# Mutating a helical minibinder against a LytTR-type domain protein

The surface covered by this binder was mostly helical, a run of hydrophobic side chains flanked by polar and charged ones, with a short strand and loop at one end. It belonged to an HTH LytTR-type domain-containing protein from Sphingobacteriaceae. The 92-residue minibinder lay against it with its first and third helices.

Target sequence: MSCATFQEVFSNNSGVVYQCDLESCFYVEFEGKRAKYSVRNLMQLKRKLDHFKIEEIFAVDSLNPSGVEIVTISTTNYCYILNPLQIIRFRELLDQTFFNLHVNQVLKDCLQYAVLA

Starting binder: SKEKLKKKLKKAMKLIIARIIQLIKLLKQEGIDVDVEADPDEGIPLEEAREIYEEFKKRAGDNKNINRLIKRFEMALNYLELFEEFLEKMEQ

Co-folded model of the target and the binder:
């Protein structure tokens, strides 16, 4: 990894998200599994993770003996096999990531305005 | 464009305040006993939020999860303070 354009957006115990300005993409590392995401694919990942309901995640279901959920990202070959705690951790990673991206963009807009004024 | 930026700034400040209130709840769930009532509808003044942050930081100890939340709280406060300064300048 030799690119000065990689910027860490957010990290926690479960993973890290980097933004690469040159490629207009993100790198998401979750529990040792790293993958490259376009903005659209990252938003798809967030939507799929947000669709899980807390009560259903922890429910004992005799029809689902594996106790895991499979998350795939369309147009990619990415596949995550996640237990309920991993779903919660992944959601936390992405929730703070998207919050940081928004706040950073507003800051950039304010700084750009101050220069032009 | 100035009015559009003001609206984005005010919306971002509301989101930051909501995140601070969420962080306070998470820190209390980690077992830190701070007597704080935060009303999501009313928000929280920056000075009060800073005082609450200092109380949590004083009681944090060496717990990695608690200190990680405190770092997020501090970052949120720093952005809120900076955005308030931008908003004040733009309204003058």
């Amino acid at each position: 990894m030799s690119c000065a354009t990689f910027q860490e957006v957010f990290s926690n115990n479960s993973g890290v998200v980097y933004q690469c300005d040159l490629e207009s993409c993100f790198y998401v590392e979750f529990e040792g599994k790293r993958a490259k995401y376009s903005v659209r694919n990252l938003m798809q990942l967030k939507r799929k993770l947000d669709h899980f309901k807390i009560e259903e995640i922890f429910a004992v279901d005799s029809l689902n003996p594996s106790g895991v959920e499979i998350v795939t990202i369309s147009t990619t070959n990415y596949c995550y096999i996640l237990n309920p705690l991993q779903i919660i951790r992944f959601r936390e990673l992405l929730d703070q990531t998207f919050f940081n991206l928004h706040v950073n963009q507003v800051l950039k807009d304010c700084l750009q305005y101050a220069v032009l004024a | 464009s100035k009015e559009k930026l003001k609206k984005k700034l005010k919306k971002a400040m509301k989101l930051i305040i909501a995140r601070i209130i969420q962080l306070i709840k998470l820190l209390k769930q980690e077992g830190i006993d701070v007597d704080v009532e935060a009303d999501p509808d009313e928000g929280i003044p920056l000075e009060e939020a800073r005082e609450i942050y200092e109380e949590f930081k004083k009681r944090a100890g060496d717990n990695k999860n608690i200190n990680r939340l405190i770092k997020r709280f501090e970052m949120a406060l720093n952005y809120l303070e900076l955005f308030e300064e931008f908003l004040e300048k733009m309204e003058q």

All structures and outcomes here were computed, and none was checked by experiment. Each trial made a pair of binder mutations in the baseline, meaning the best design up to that point, and was compared with it.

## The helical face and its edges

Trial 1 made L5->Y and L15->G in helix 1. L5 had rested on target D109, C110 and Y113, while L15 only grazed F99 and H102. With these mutations, predicted association deteriorated sharply. Y5 kept the leucine's partners, but binder R72 stopped packing on target Q96. The contacts explained little, though glycine may have destabilized the helix.

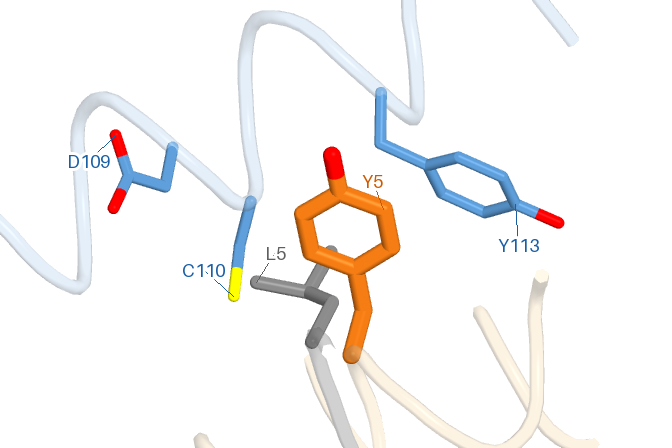
L5->Y beside target D109, C110 and Y113, with the old side chain gray, the new one orange and target residues blue. These views use one predicted model apiece and draw its polar contacts as dashes; only those that persist from model to model count as bonds in the text.

Trial 2 combined R19->W with Y79->I in helix 3. R19 had formed a salt bridge with target D95, hydrogen-bonded to Q96 and leaned on F99. Y79 had covered target V103 and L107 and hydrogen-bonded to N104. Once both were replaced, the modelled interaction was badly undermined. W19 packed on Q96 and F99 without the polar bonds, I79 reached only V103, and binder N65 and R72 lost hydrogen bonds. Tryptophan's lack of charge and isoleucine's shorter reach could both have contributed.

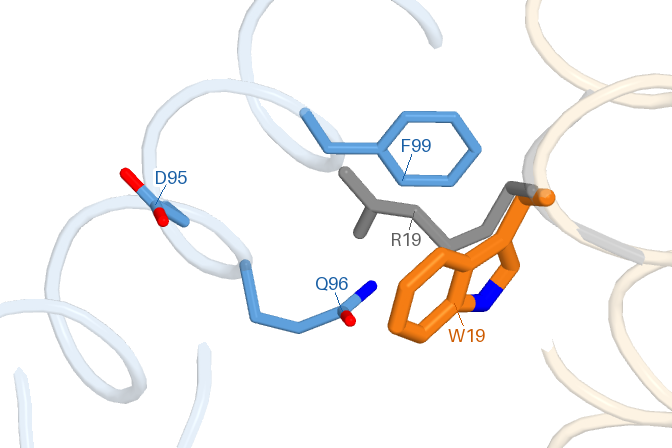
R19->W with target D95, Q96 and F99.

Trial 3 introduced I16->A and F86->M. I16 had sat against target F99 and V103, and F86 against C110 and L111. What came out was a large decline in predicted binding. The binder could not be placed reliably, so there were no new contacts to read. Alanine may have left a hollow in the hydrophobic middle of the interface.

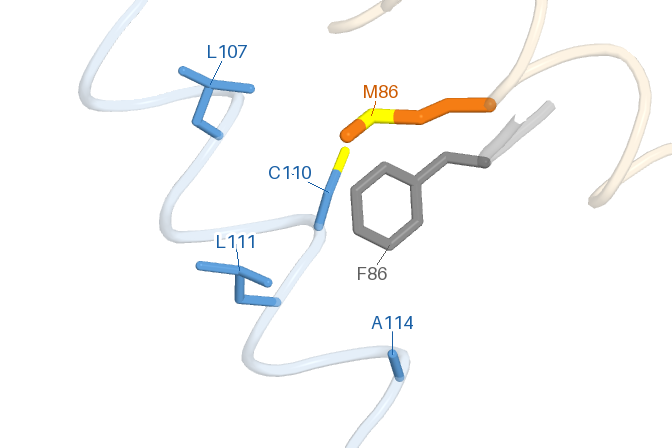
F86->M with target L107, C110, L111 and A114.

Trial 4 made R68->Q and M75->Q in helix 3. R68 had packed on target N12 and hydrogen-bonded to N13 in the loop, while M75 had no consistent partner. The predicted affinity of this variant came out ahead, and it became the baseline. Q68 merely brushed S11, N12 and N13, and Q75 had no settled contact, so the contacts did not explain the gain. Glutamine may simply have suited these polar surroundings better.

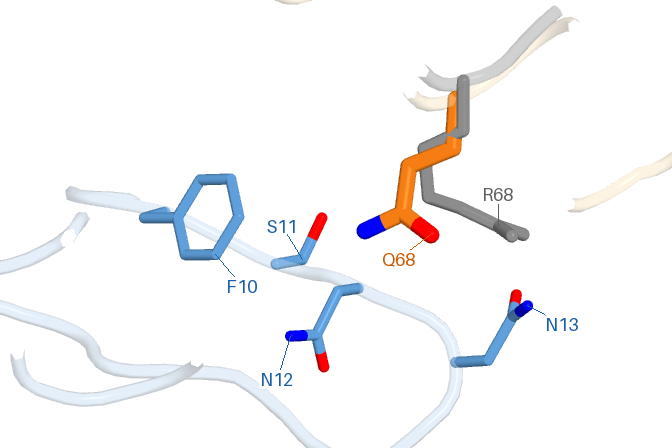
R68->Q with target F10, S11, N12 and N13.

Trial 5 paired R19->Y with M90->I, changing the arginine that engaged target D95, Q96 and F99 and a methionine lying on Y113. With this pair, modelled association deteriorated. Y19 retained the Q96 hydrogen bond and F99 packing but lost the salt bridge. I90 still touched Y113, though binder K2 no longer did. The missing charge at 19 was a plausible cause.

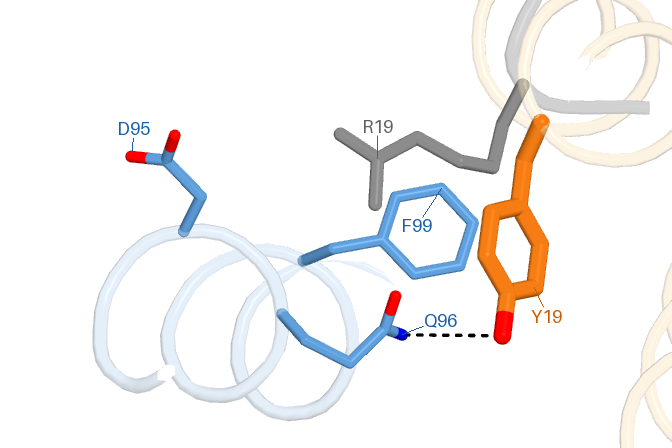
R19->Y with target D95, Q96 and F99.

Trial 6 put leucine in both places with R19->L and F86->L, replacing the partners of target D95, Q96 and F99 and of C110 and L111. Once these were made, the predicted interaction was severely weakened, and no dependable pose emerged. Leucine could supply neither arginine's polar bonds nor phenylalanine's broad surface, and either shortfall might have mattered.

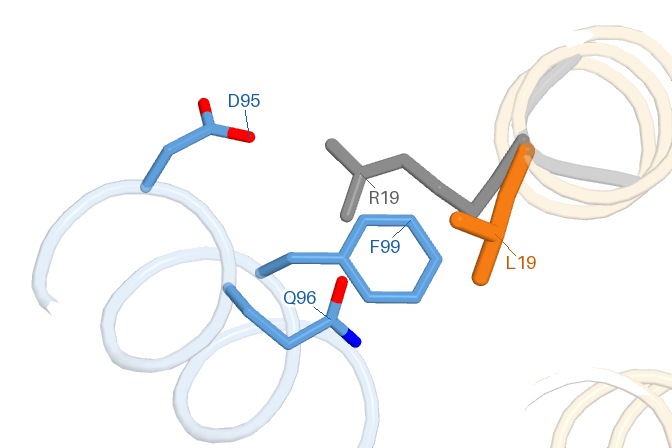
R19->L with target D95, Q96 and F99, the variant laid onto the earlier design's pose.

## The patch around target L107 and C110

Trial 7 introduced F83->H and F86->H. F83 had covered target V103, V106 and L107, next to F86 on C110 and L111. The result was a steep decline in computed binding. H83 kept its partners and added a hydrogen bond to the V103 backbone, but H86 held only C110. The binder shifted, losing its salt bridges to D95 and D109. Polar rings were probably a poor match for so greasy a patch.

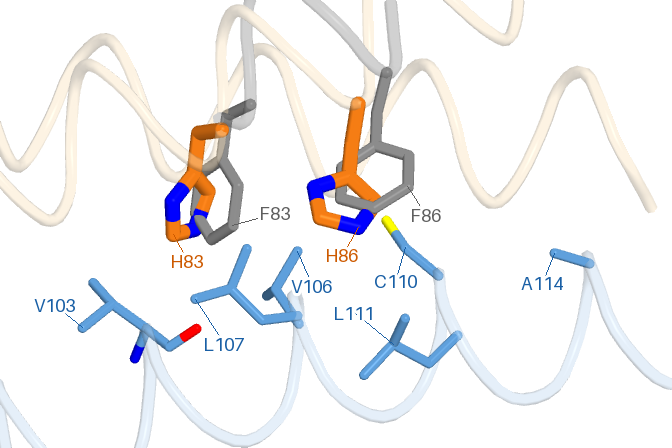
F83->H and F86->H with target V103, V106, L107, C110, L111 and A114.

Trial 8 made L5->M and Q68->S, where the leucine had touched target D109, C110 and Y113 and the glutamine had skimmed S11 to N13. Against the baseline, expected affinity came out about even, and the mutations were not kept. M5 preserved the same packing, as might be expected of a similarly sized hydrophobic residue. S68 had no steady partner, suggesting that the light contact there had contributed little.

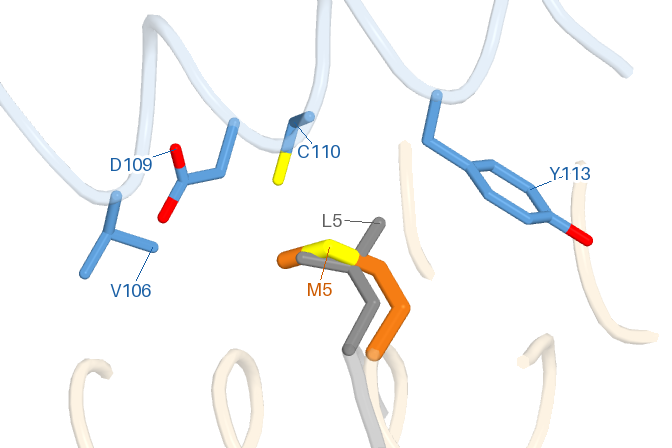
L5->M with target V106, D109, C110 and Y113.

Trial 9 combined I16->L and F86->V, at the positions facing target F99 and V103 and target C110 and L111. With these, predicted association deteriorated greatly. L16 kept both partners, but V86 touched only L111. Binder L5 also came off C110, and the salt bridges to D95 and D109 disappeared. Valine was probably too short to fill the site, although the altered shape at 16 could not be excluded.

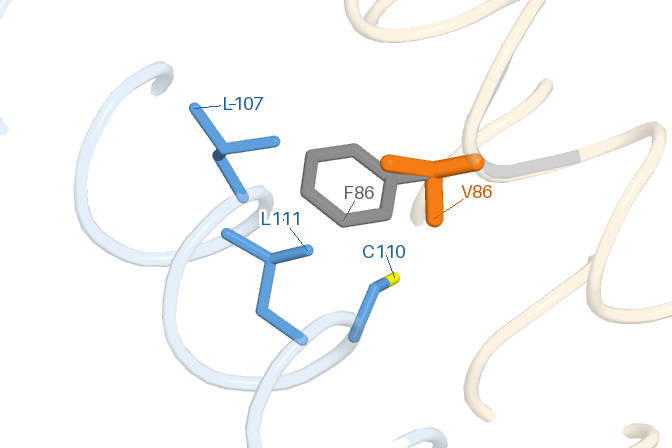
F86->V with target L107, C110 and L111, the old binder laid onto the new pose.

Trial 10 made L5->E and L15->A. L5 had lain across target D109, C110 and Y113, with L15 just reaching F99 and H102. Once both were changed, the computed interaction was undermined. E5 packed only on Y113 and brought a negative charge close to D109, which likely caused repulsion. A15 barely reached F99.

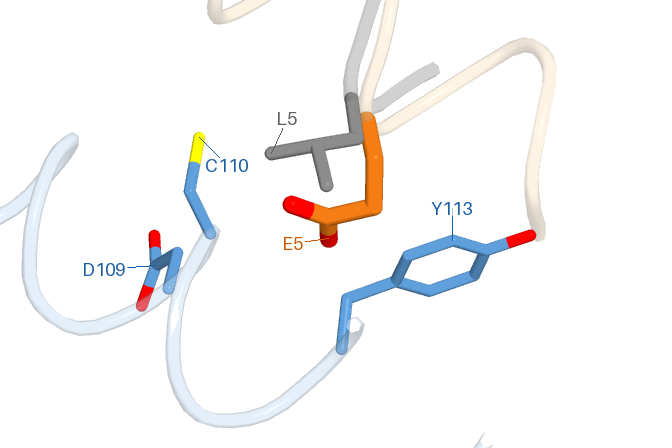
L5->E with target D109, C110 and Y113.

## Target E92, Q96 and the length of the helix

Trial 11 introduced K8->A and R72->N. K8 had formed a salt bridge with target D109, and R72 had packed on F10 and Q96 and hydrogen-bonded to Q96. What followed was an improvement in predicted binding, and both mutations joined the baseline. A8 only grazed V106, while N72 kept the packing and hydrogen-bonded to target E92. Binder R19 switched its salt bridge from D95 to E92 and packed on Q96, and L15 settled against H102. The shorter asparagine may have made room for this rearrangement, though neither mutation was tested alone.

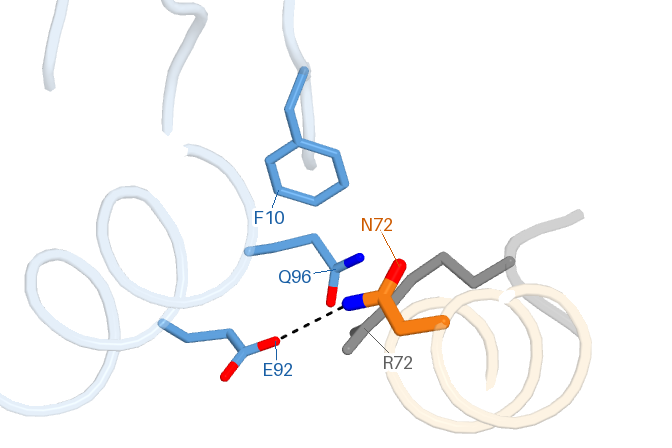
R72->N with target F10, E92 and Q96.

Trial 12 paired L5->R with F83->G, removing the side chains that covered target D109, C110 and Y113 and target V103, V106 and L107. The variant's modelled affinity came out far behind. R5 touched only Y113 and formed no salt bridge with D109, while G83 scarcely reached L107. Farther away, binder Q22 and E30 lost their bonds to target D95 and R89. Glycine probably both emptied a hydrophobic site and loosened helix 3.

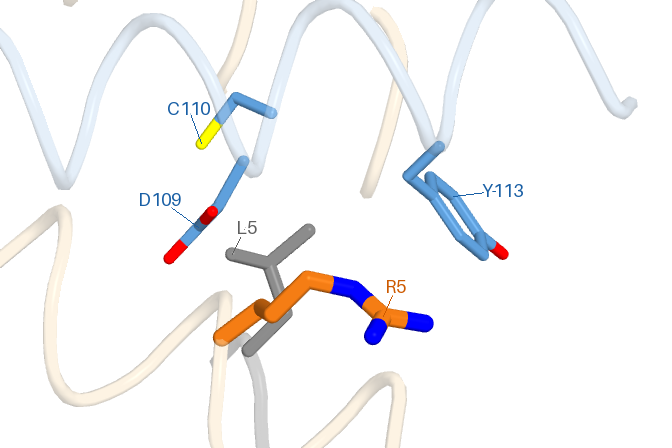
L5->R with target D109, C110 and Y113.

Trial 13 made L5->Y and Y79->Q. L5 had packed on target D109, C110 and Y113, and Y79 had spanned V103, N104 and L107. With this combination, predicted association deteriorated. Y5 missed C110, Q79 touched only V103, and binder Q75 lost a hydrogen bond to target Q96 that was present in the baseline. Either a bulky ring at 5 or the missing ring at 79 could have been responsible.

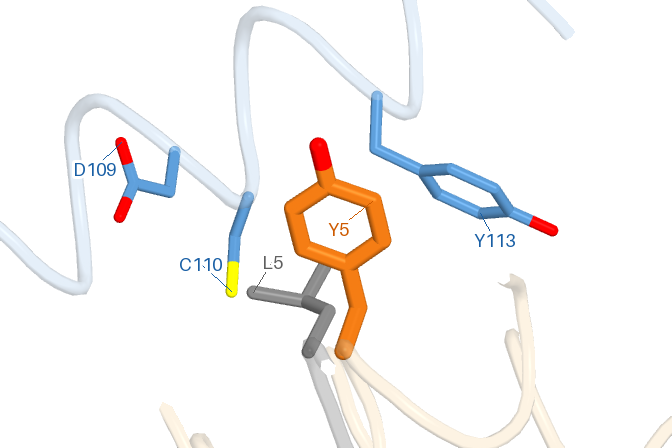
L5->Y with target D109, C110 and Y113.

Trial 14 tried L15->D and L82->I. L15 had rested on target H102, and L82 had made glancing contact with L107. Once these were made, the modelled interaction was roughly preserved, and the baseline stood. D15 still packed on H102 and added a hydrogen bond to it, while I82 stayed marginal. Position 15 apparently could accept a charge with a polar partner at hand.

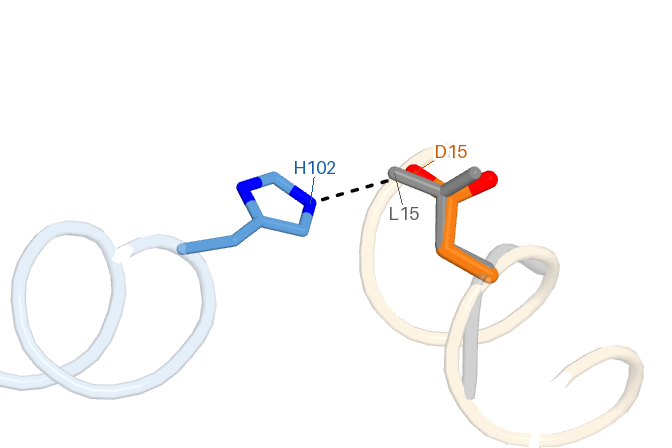
L15->D with target H102.

Trial 15 introduced I16->N and N65->K. I16 had packed on target F99 and V103, and in this baseline N65 had packed on and hydrogen-bonded to target R89. The outcome was a large drop in expected binding. N16 lost V103, K65 left R89 and only brushed N13, and binder R19 lost its salt bridge to E92. A polar amide on a hydrophobic surface and a lysine near an arginine were both plausible liabilities.

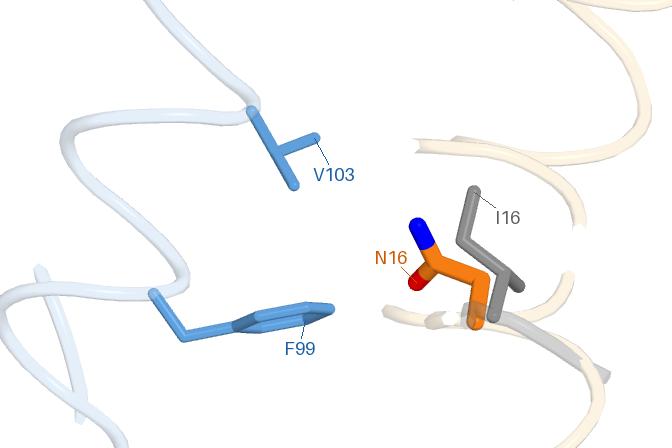
I16->N with target F99 and V103, the old binder laid onto the new pose.

## Around target V103 and L107

Trial 16 combined L5->Y with Y79->K, again changing the leucine on target D109, C110 and Y113 and the tyrosine on V103, N104 and L107. Predicted affinity came out behind the baseline. Y5 missed C110, K79 touched only V103, and binder Q75 lost its bond to Q96. Lysine probably suited this largely nonpolar site poorly, but L5->Y again made the cause ambiguous.

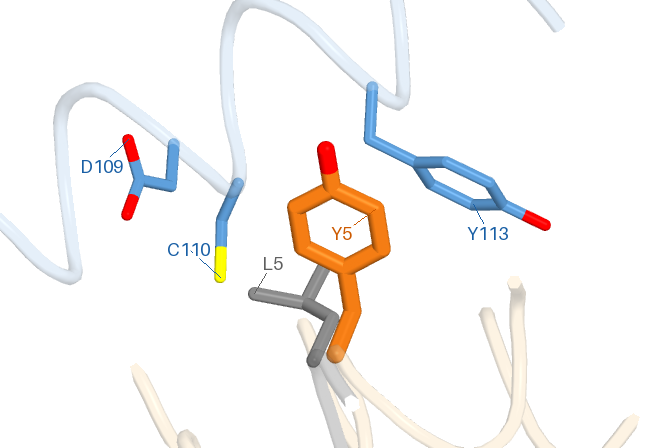
L5->Y with target D109, C110 and Y113.

Trial 17 made Y79->F and F86->M. Y79 had engaged target V103, N104 and L107, and F86 had by then been covering L107, C110 and L111. With both mutations, computed association seemed to hold, and the baseline was unchanged. F79 touched only V103, and M86 kept L107 and C110. The N104 hydrogen bond therefore looked dispensable. Since I79, Q79 and K79 had also touched only V103, contacts alone did not explain the difference, though the ring may have mattered. Tolerance of M86 also pointed toward I16->A as the problem in trial 3, albeit on a different baseline.

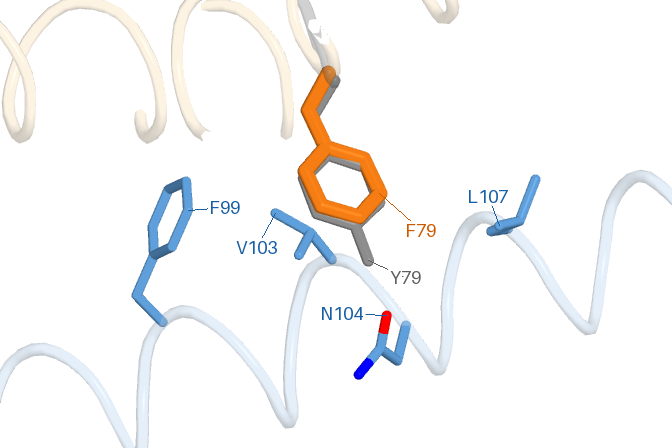
Y79->F with target F99, V103, N104 and L107.

Trial 18 paired Q68->N with F83->N. Q68 had been packing on target N12, and F83 on V103, V106 and L107. Once these were made, the predicted interaction was weakened. N68 gained hydrogen bonds to S14 and the N13 backbone, but N83 hardly touched L107. Binder K64 moved close to the like-charged target R89, and Q22 and E30 lost their polar bonds. The new bonds at the loop apparently could not make up for the lost hydrophobic cover.

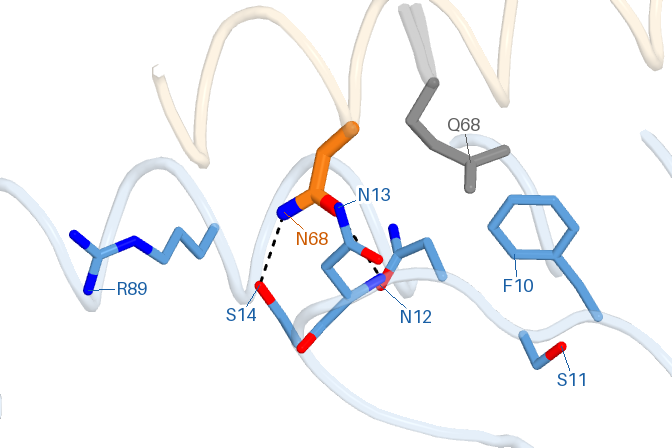
Q68->N with target F10, S11, N12, N13, S14 and R89.

## The interface as a whole

The best design came from trial 11 and carried K8->A, R68->Q, R72->N and M75->Q. Its interface was modelled with confidence, and its predicted binding was far better than that of the starting design.

Final binder: SKEKLKKALKKAMKLIIARIIQLIKLLKQEGIDVDVEADPDEGIPLEEAREIYEEFKKRAGDNKNINQLIKNFEQALNYLELFEEFLEKMEQ

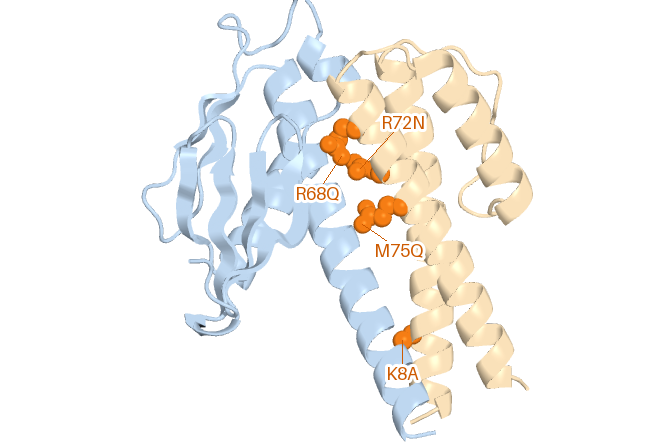
The final complex, with the target pale blue, the binder pale orange and the side chains that differ from the start as orange spheres.

Because mutations always came in pairs, preferences at single positions remained inferences. The predictions favored hydrophobic cover along target F99, V103, V106, L107, C110 and L111. That meant isoleucine at binder 16, phenylalanine at 83, an aromatic ring at 79, and phenylalanine or methionine at 86. Leucine or methionine suited position 5, against target C110 and Y113.

At the polar end, the predictions favored arginine at binder 19 and asparagine at 72, both engaging target E92 and Q96, with neutral polar residues at 65, 68 and 75. The salt bridge from binder 8 to target D109 was expendable, and position 15 tolerated aspartate beside target H102.

They disfavored small or polar residues at 16, 83 and 86, charge or tyrosine at 5, loss of the arginine at 19, and glycine within the helices. Extra hydrogen bonds did not rescue predicted binding when the hydrophobic cover was given up.